# Nanobody substitutions against a Methanosarcina acetivorans cell surface lipoprotein

The target was a cell surface lipoprotein from Methanosarcina acetivorans, possibly one domain of it.

Target sequence: MIRRSLFYPETLELKNGETLVWKNLNRPKQSFTLVSEEGLFDDQVIAYGKSFSYTFDKAGDYNFKLEEIPDAELIVIVN

Starting nanobody, numbered sequentially along the chain: QVKLEESGGGLVQAGGSLRLSCAASERTLSDYNMAWFRQAPGAEREFVAVIDWEGDVTYYADSVKGRFTISRDNAKVTVYLQMNNLKREDTAVYFCAVTGDGILVLLPQTYDYWGQGTQVTVSS

A model of the two together, with the target as the first chain:
């Protein structure tokens, strides 16, 4: 089943030291602004076909949103 | 429902090349973003490459960048992985996978449908 969620999956578990890559392959083509609620990085505008990567170096729970989609939320649990 | 079948795996000497194919049972493959993952013995499945539905946008894991090329032929409903300059660490079962559109995290849990895998073994 193909999902329509822009933040798929909605909850992730990672080990400390792992890198997460977000790739914008949305249809229709548009830019999105990735926001770290805990301030891990400044807001990142990701144009269609572009990516952003981040390496988690501290255990914790981290919340991410897209400015353009108020209901989109991703929770990353780093252990 | 999408059925995926990988082919093209085998035994190859280091420095050699192989071309993997992933054929889909549905003519709607152009509706999917296609990826290759691989799993070495005792390891977790890891991302290799992704290509968008149009074939214009690609992304590669750092470990394969410059050596592997992902491509697609929508007329044949097939995605390919050209693997050049193969190394022993490339030994793995290679899986193709598909998912829909979105801001995608390039991890196995993002992908909805998987092939059964094809073995690639790189010898010295």
């Amino acid at each position: 089943m193909i999902r329509r969620s822009l933040f798929y999956p909605e909850t992730l578990e990672l080990k400390n030291g792992e890198t997460l890559v977000w790739k914008n392959l949305n249809r229709p083509k548009q830019s999105f602004t990735l926001v770290s609620e805990e301030g891990l990085f400044d807001d990142q505008v990701i144009a269609y076909g572009k990516s952003f990567s981040y390496t988690f170096d501290k255990a914790g729970d981290y919340n991410f949103k897209l400015e353009e989609i108020p209901d989109a939320e991703l929770i990353v649990i780093v252990n | 429902q999408v059925k995926l079948e990988e082919s093209g795996g085998g035994l190859v000497q280091a420095g050699g090349s192989l071309r993997l194919s992933c054929a889909a049972s549905e003519r709607t493959l152009s509706d999917y973003n296609m990826a290759w993952f691989r799993q070495a013995p005792g390891a977790e499945r890891e991302f290799v490459a992704v290509i968008d539905w149009e074939g214009d946008v690609t992304y590669y894991a750092d470990s394969v960048k410059g050596r592997f090329t992902i491509s697609r032929d929508n007329a044949k409903v097939t995605v390919y992985l050209q693997m050049n300059n193969l190394k022993r660490e490339d030994t793995a079962v290679y899986f193709c996978a598909v998912t829909g559109d979105g801001i995608l995290v390039l991890l196995p849990q993002t992908y909805d449908y998987w092939g059964q895998g094809t073995q690639v073994t790189v010898s010295s």

All structures and binding outcomes here came from computed models of the complex, and none was measured.

## Mutant 1: D52E, L106K

With D52E in CDR2 and L106K in CDR3, predicted binding was essentially unaffected. Glu52 kept the hydrogen bond to target Tyr48 and also reached target Leu25. Lys106 still touched target Val21, but lost leucine's backbone bond there and its contact with target Lys23. Gains and losses may have cancelled. The starting design remained the baseline.

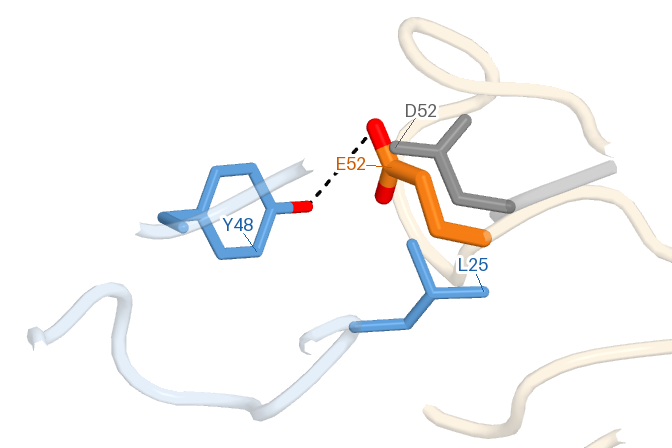
D52E with target Leu25 and Tyr48, showing the old side chain in gray, the new in orange and target residues in blue. Throughout, dashed lines are the polar contacts of just the one model drawn; the description keeps to bonds found in a majority of the models.

## Mutant 2: T99V, L107S, T110E, D112L

Checked in silico, the CDR3 substitutions T99V, L107S, T110E and D112L looked like a downgrade. None of the new residues held a stable contact. Leu107 had rested against target Leu12 and Leu20, and Thr110 against target Tyr8. Lost nonpolar contact was a plausible cause, but no substitution could be singled out.

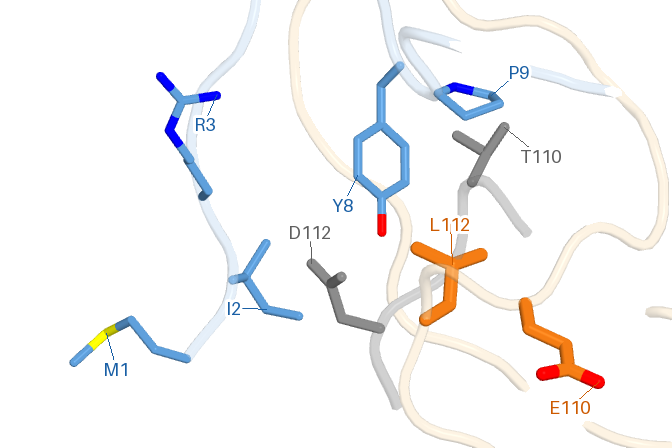
D112L and T110E with target Ile2, Arg3 and Tyr8.

## Mutant 3: D52F, G102T, T110W, D112F

With D52F, G102T, T110W and D112F, the binder's modelled hold loosened sharply. The nanobody could not be placed reliably, so contacts offered no explanation for the response to these larger CDR2 and CDR3 side chains.

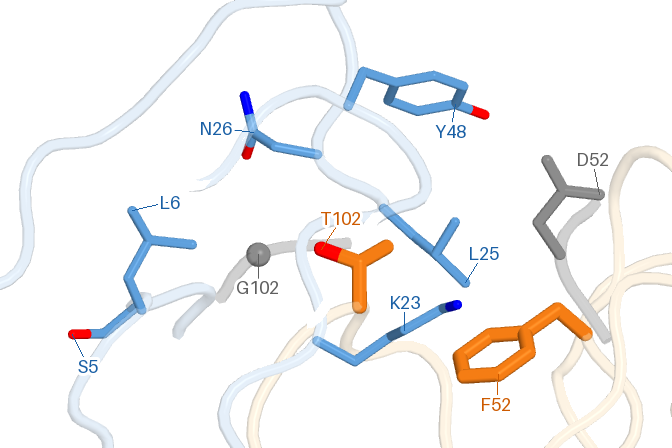
G102T and D52F with target Leu25, Asn26 and Tyr48.

## Mutant 4: G102Y

For G102Y in CDR3, binding was expected to be stronger than the baseline's. Glycine had offered only backbone hydrogen bonds, to target Leu25 and Asn26. Tyrosine kept the first and settled against target Ser5, Asn26, Phe32, Leu66 and Ile69, a largely hydrophobic patch that probably suited its ring. Binder Asp31 also gained a salt bridge to target Arg27. This mutant became the baseline.

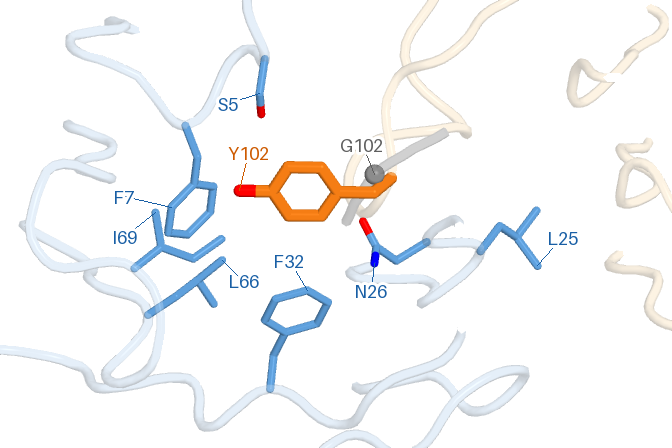
G102Y with target Ser5, Asn26, Phe32, Leu66 and Ile69.

## Mutant 5: N33H, Y102G, L104G, T110S

The mutant combining N33H, Y102G, L104G and T110S was compared with the baseline, and its predicted binding was judged better. In CDR1, His33 preserved asparagine's contacts with target Leu25. In CDR3, Ser110 met target Tyr8, where threonine had met Leu6.

The glycines gave up the packing of Tyr102 and Leu104, the latter against a target patch including Phe7 and Trp22. In exchange, Gly102, Ile103 and Gly104 regained backbone bonds to target Asn26, Leu6 and Lys23 respectively, and binder Asp101 formed a salt bridge with target Arg27. Better backbone pairing may have outweighed the lost bulk. All four substitutions were carried forward.

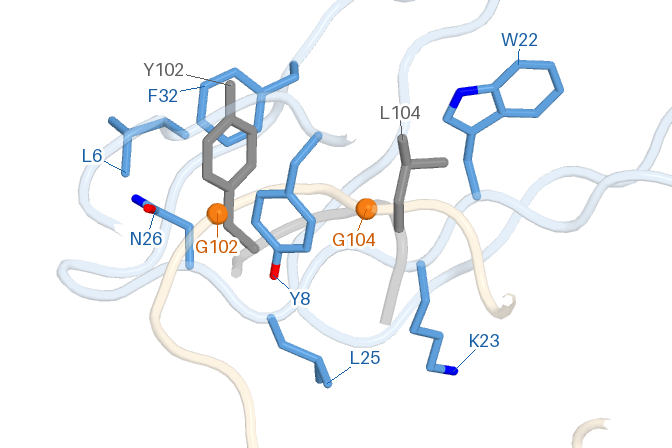
Y102G and L104G with target Trp22, Lys23, Leu25 and Asn26.

## Mutant 6: D101K, S110D

With D101K and S110D in CDR3, predicted binding suffered badly. Asp101 had paired with target Arg27, whereas Lys101 paired with target Glu10 in a shifted pose. Asp110 lost serine's contact with target Tyr8 and sat near the like-charged Glu10. Either charge change could have contributed, and neither was kept.

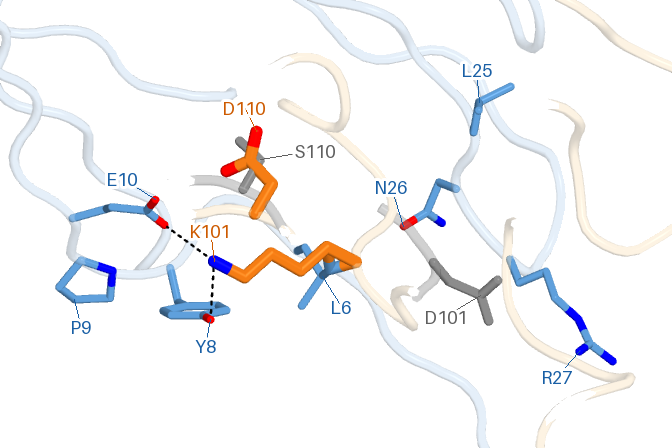
D101K and S110D with target Tyr8, Glu10 and Arg27.

## Mutant 7: W53Y

Checked in silico, W53Y in CDR2 looked like a wash. Tyrosine lay against target Arg27 as tryptophan had, suggesting that either ring suited the arginine. The baseline kept Trp53.

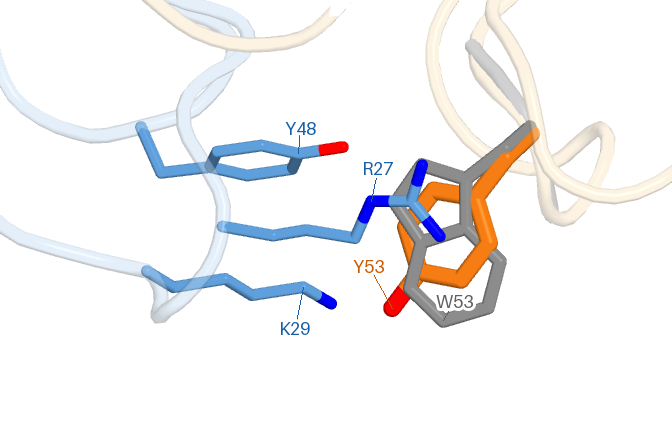
W53Y with target Arg27, Lys29 and Tyr48.

## Mutant 8: S30A

With S30A in CDR1, the modelled hold loosened greatly. Ser30 had only grazed target Arg27, and alanine made no lasting contact. Binder Val57 lost contact with target Leu25, but that had also happened harmlessly with W53Y. The contacts did not explain so large a drop.

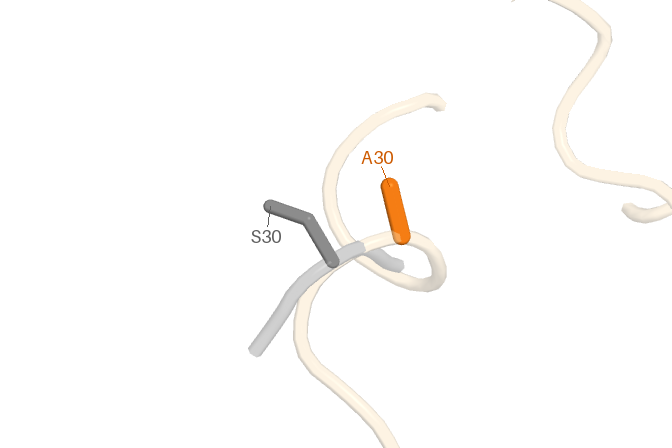
S30A, with no target residue near enough to draw.

## Mutant 9: L107A, D112L

For L107A with D112L, both in CDR3, binding was expected to be stronger than the baseline's. Ala107 only brushed target Leu12, giving up leucine's packing there and at Leu20. Leu112 lost aspartate's hydrogen bond to the target's Arg3 backbone, but kept contact with Ile2 and added Arg4.

Leucine plausibly suited the isoleucine and the arginine's aliphatic stem. It had made no stable contact in mutant 2, however, so any benefit seemed to depend on its neighbours. Both substitutions entered the baseline.

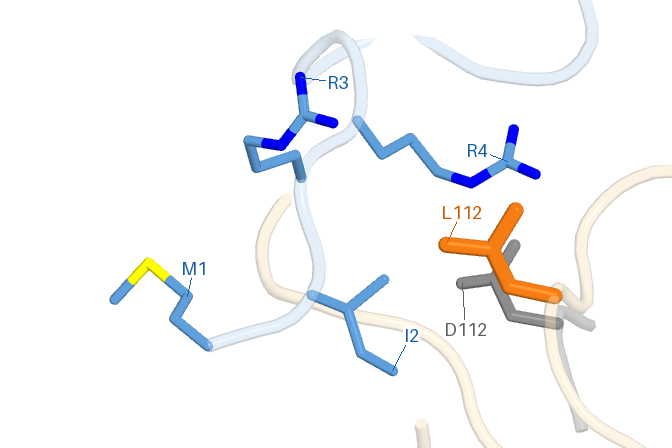
D112L with target Met1, Ile2, Arg3 and Arg4.

## Mutant 10: Y32M, E54I, S110T, L112Y

Set against the baseline, the mutant carrying Y32M, E54I, S110T and L112Y was judged far worse in predicted binding. Met32 in CDR1 and Tyr112 both left target Ile2, and Tyr112 also left Arg4. Ile54 in CDR2 lost a faint contact with target Lys29, while Thr110 stayed on target Tyr8. Uncovering the target's N-terminal segment may have contributed.

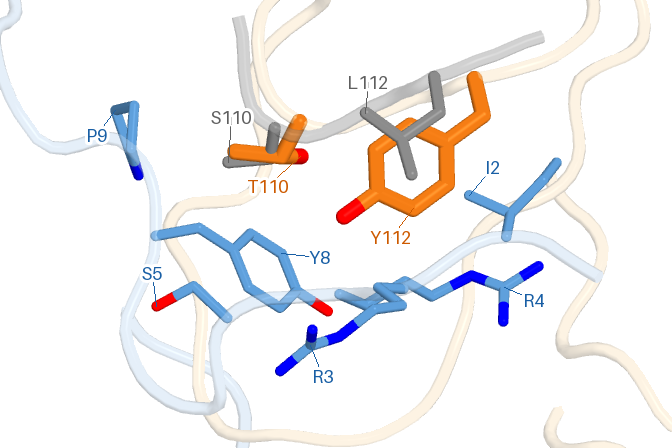
S110T and L112Y with target Ile2, Arg4 and Tyr8.

## Mutant 11: Y32W, D101E

As for Y32W with D101E, computed binding suffered heavily. Trp32 traded target Ile2 for Met1 and Arg3. Glu101 lost the salt bridge to target Arg27 and only skimmed Arg3, Ser5 and Leu6. Negative charge alone apparently did not secure that bridge, though the larger ring could have shared the blame.

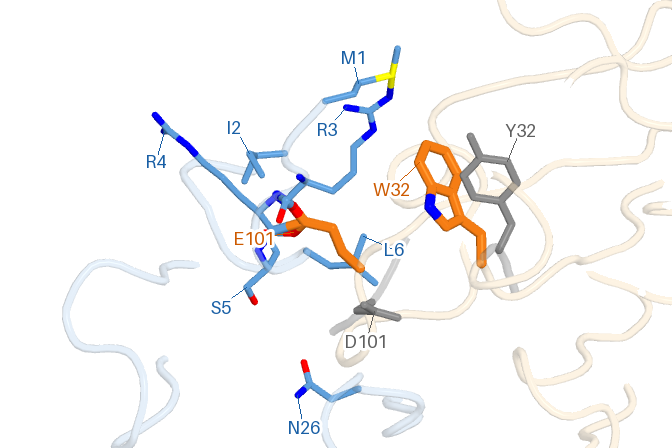
D101E and Y32W with target Met1, Ile2, Arg3, Ser5 and Leu6.

## Mutant 12: Y32F, I103V, S110Y, Y113R

Checked in silico, Y32F, I103V, S110Y and Y113R looked like a major downgrade. Phe32 kept contact with target Ile2, but Arg113 in CDR3 lost it. The shorter Val103 exchanged target Ile46 for Trp22 and lost a backbone bond to Tyr8. Tyr110 touched target Pro9 as well as Tyr8, while binder Thr99 no longer rested on Tyr8. CDR3 may have been less well seated.

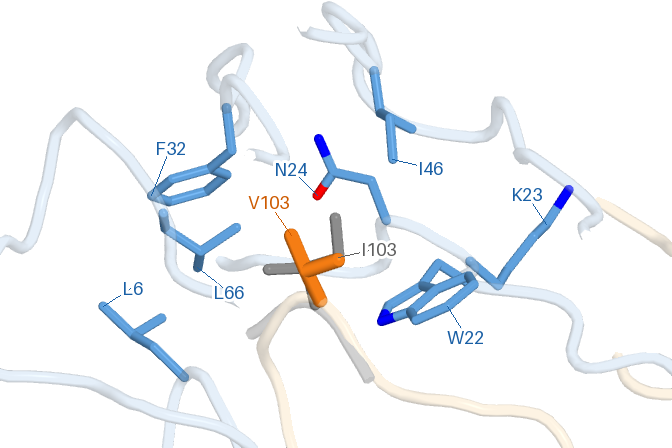
I103V with target Trp22, Asn24, Phe32, Ile46 and Leu66.

## Mutant 13: W53Y, S110V

With W53Y and S110V, the predicted hold loosened markedly. Tyr53 stayed on target Arg27. Val110 added target Pro9 to its Tyr8 contact, and binder Thr99 again came off Tyr8. Because W53Y alone had been neutral on the previous baseline, suspicion fell on the branched valine.

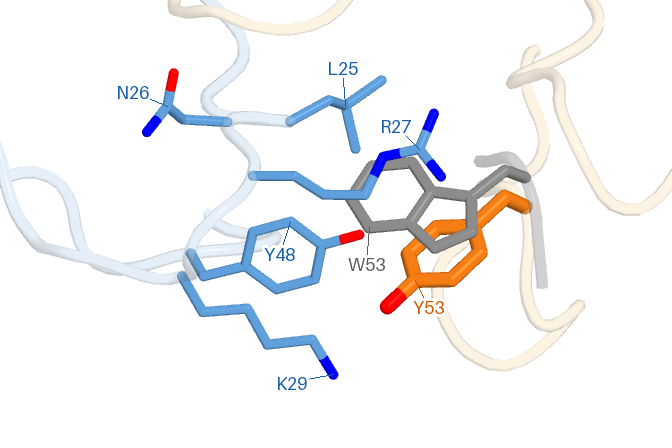
W53Y with target Leu25, Arg27 and Tyr48.

## Mutant 14: V50I, L106W

For V50I in CDR2 with L106W in CDR3, binding was expected to be far weaker than the baseline's. Ile50 touched target Leu25 more fully, and Trp106 kept leucine's contacts while adding a hydrogen bond to target Val21. However, binder Val57, Tyr59 and Thr99 lost their packing against target Leu25, Val21 and Tyr8 respectively. The extra bulk may have displaced them.

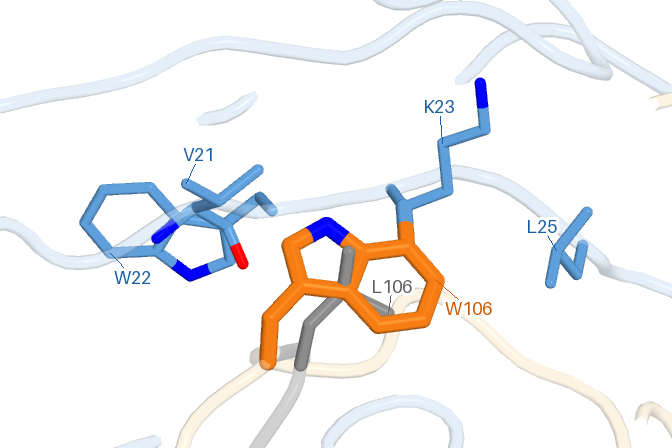
L106W with target Val21, Trp22, Lys23 and Leu25.

## Mutant 15: H33V

The H33V mutant was compared with the baseline, and its predicted binding was judged about equivalent. Both side chains lay against target Leu25, suggesting that this CDR1 contact did not require a ring. His33 was retained.

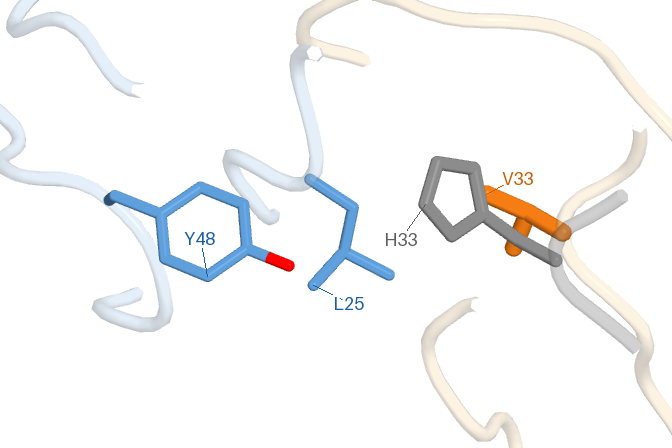
H33V with target Leu25 and Tyr48.

## Mutant 16: S30E

With S30E in CDR1, predicted binding was essentially unaffected. Serine's glancing contact with target Arg27 became a backbone hydrogen bond, but the new acid formed no salt bridge. The baseline kept Ser30.

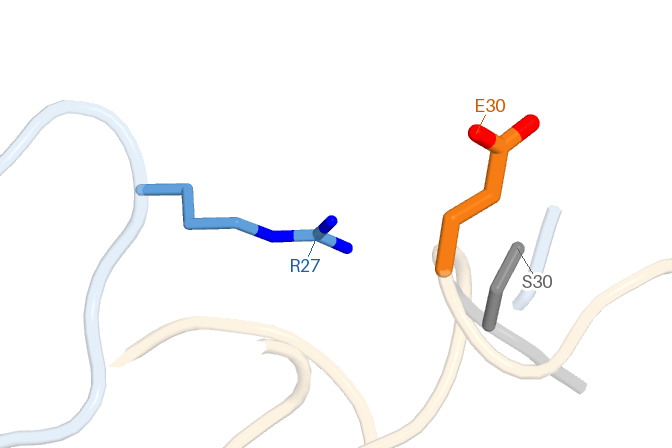
S30E with target Arg27.

## The resulting design

Mutant 9 was the best overall, with a confidently modelled interface and far better predicted binding than the start. It carried N33H, L104G, L107A, T110S and D112L.

Final sequence: QVKLEESGGGLVQAGGSLRLSCAASERTLSDYHMAWFRQAPGAEREFVAVIDWEGDVTYYADSVKGRFTISRDNAKVTVYLQMNNLKREDTAVYFCAVTGDGIGVLAPQSYLYWGQGTQVTVSS

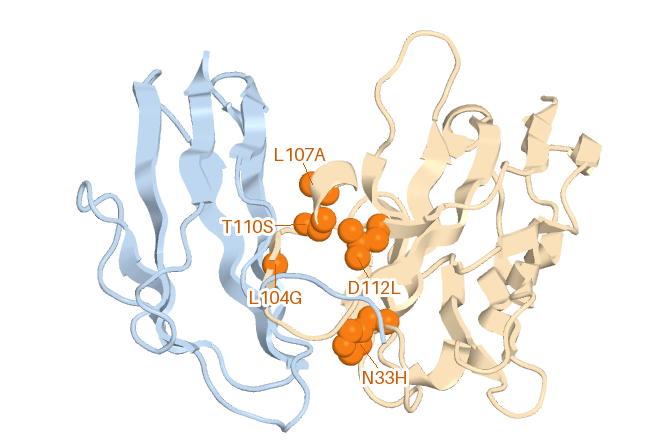
The final complex, with the target pale blue, the binder pale orange and side chains differing from the start as orange spheres.

## What the target wanted

The predictions favored a CDR3 whose residues 102 to 106 paired their backbone with target Leu6, Tyr8, Val21, Lys23, Leu25 and Asn26. Glycines at 102 and 104 suited this arrangement, although Tyr102 had helped while Leu104 was present. Aliphatic side chains supplied the packing: binder Ile103 against target Phe32, Ile46 and Leu66, Val105 against target Leu20 and Trp22, and Leu106 against target Val21.

Around that core, the models favored Asp101 and an aromatic residue at 53 for target Arg27, a small serine at 110 beside target Tyr8, and binder Tyr32, Leu112 and Tyr113 around target Ile2. Binder position 33 was more tolerant.

The predictions argued against alanine at binder position 30. They also disfavored replacing Asp101, enlarging Ser110, adding bulk at 50 and 106 together, and uncovering target Ile2, though those cautions rested on combined substitutions.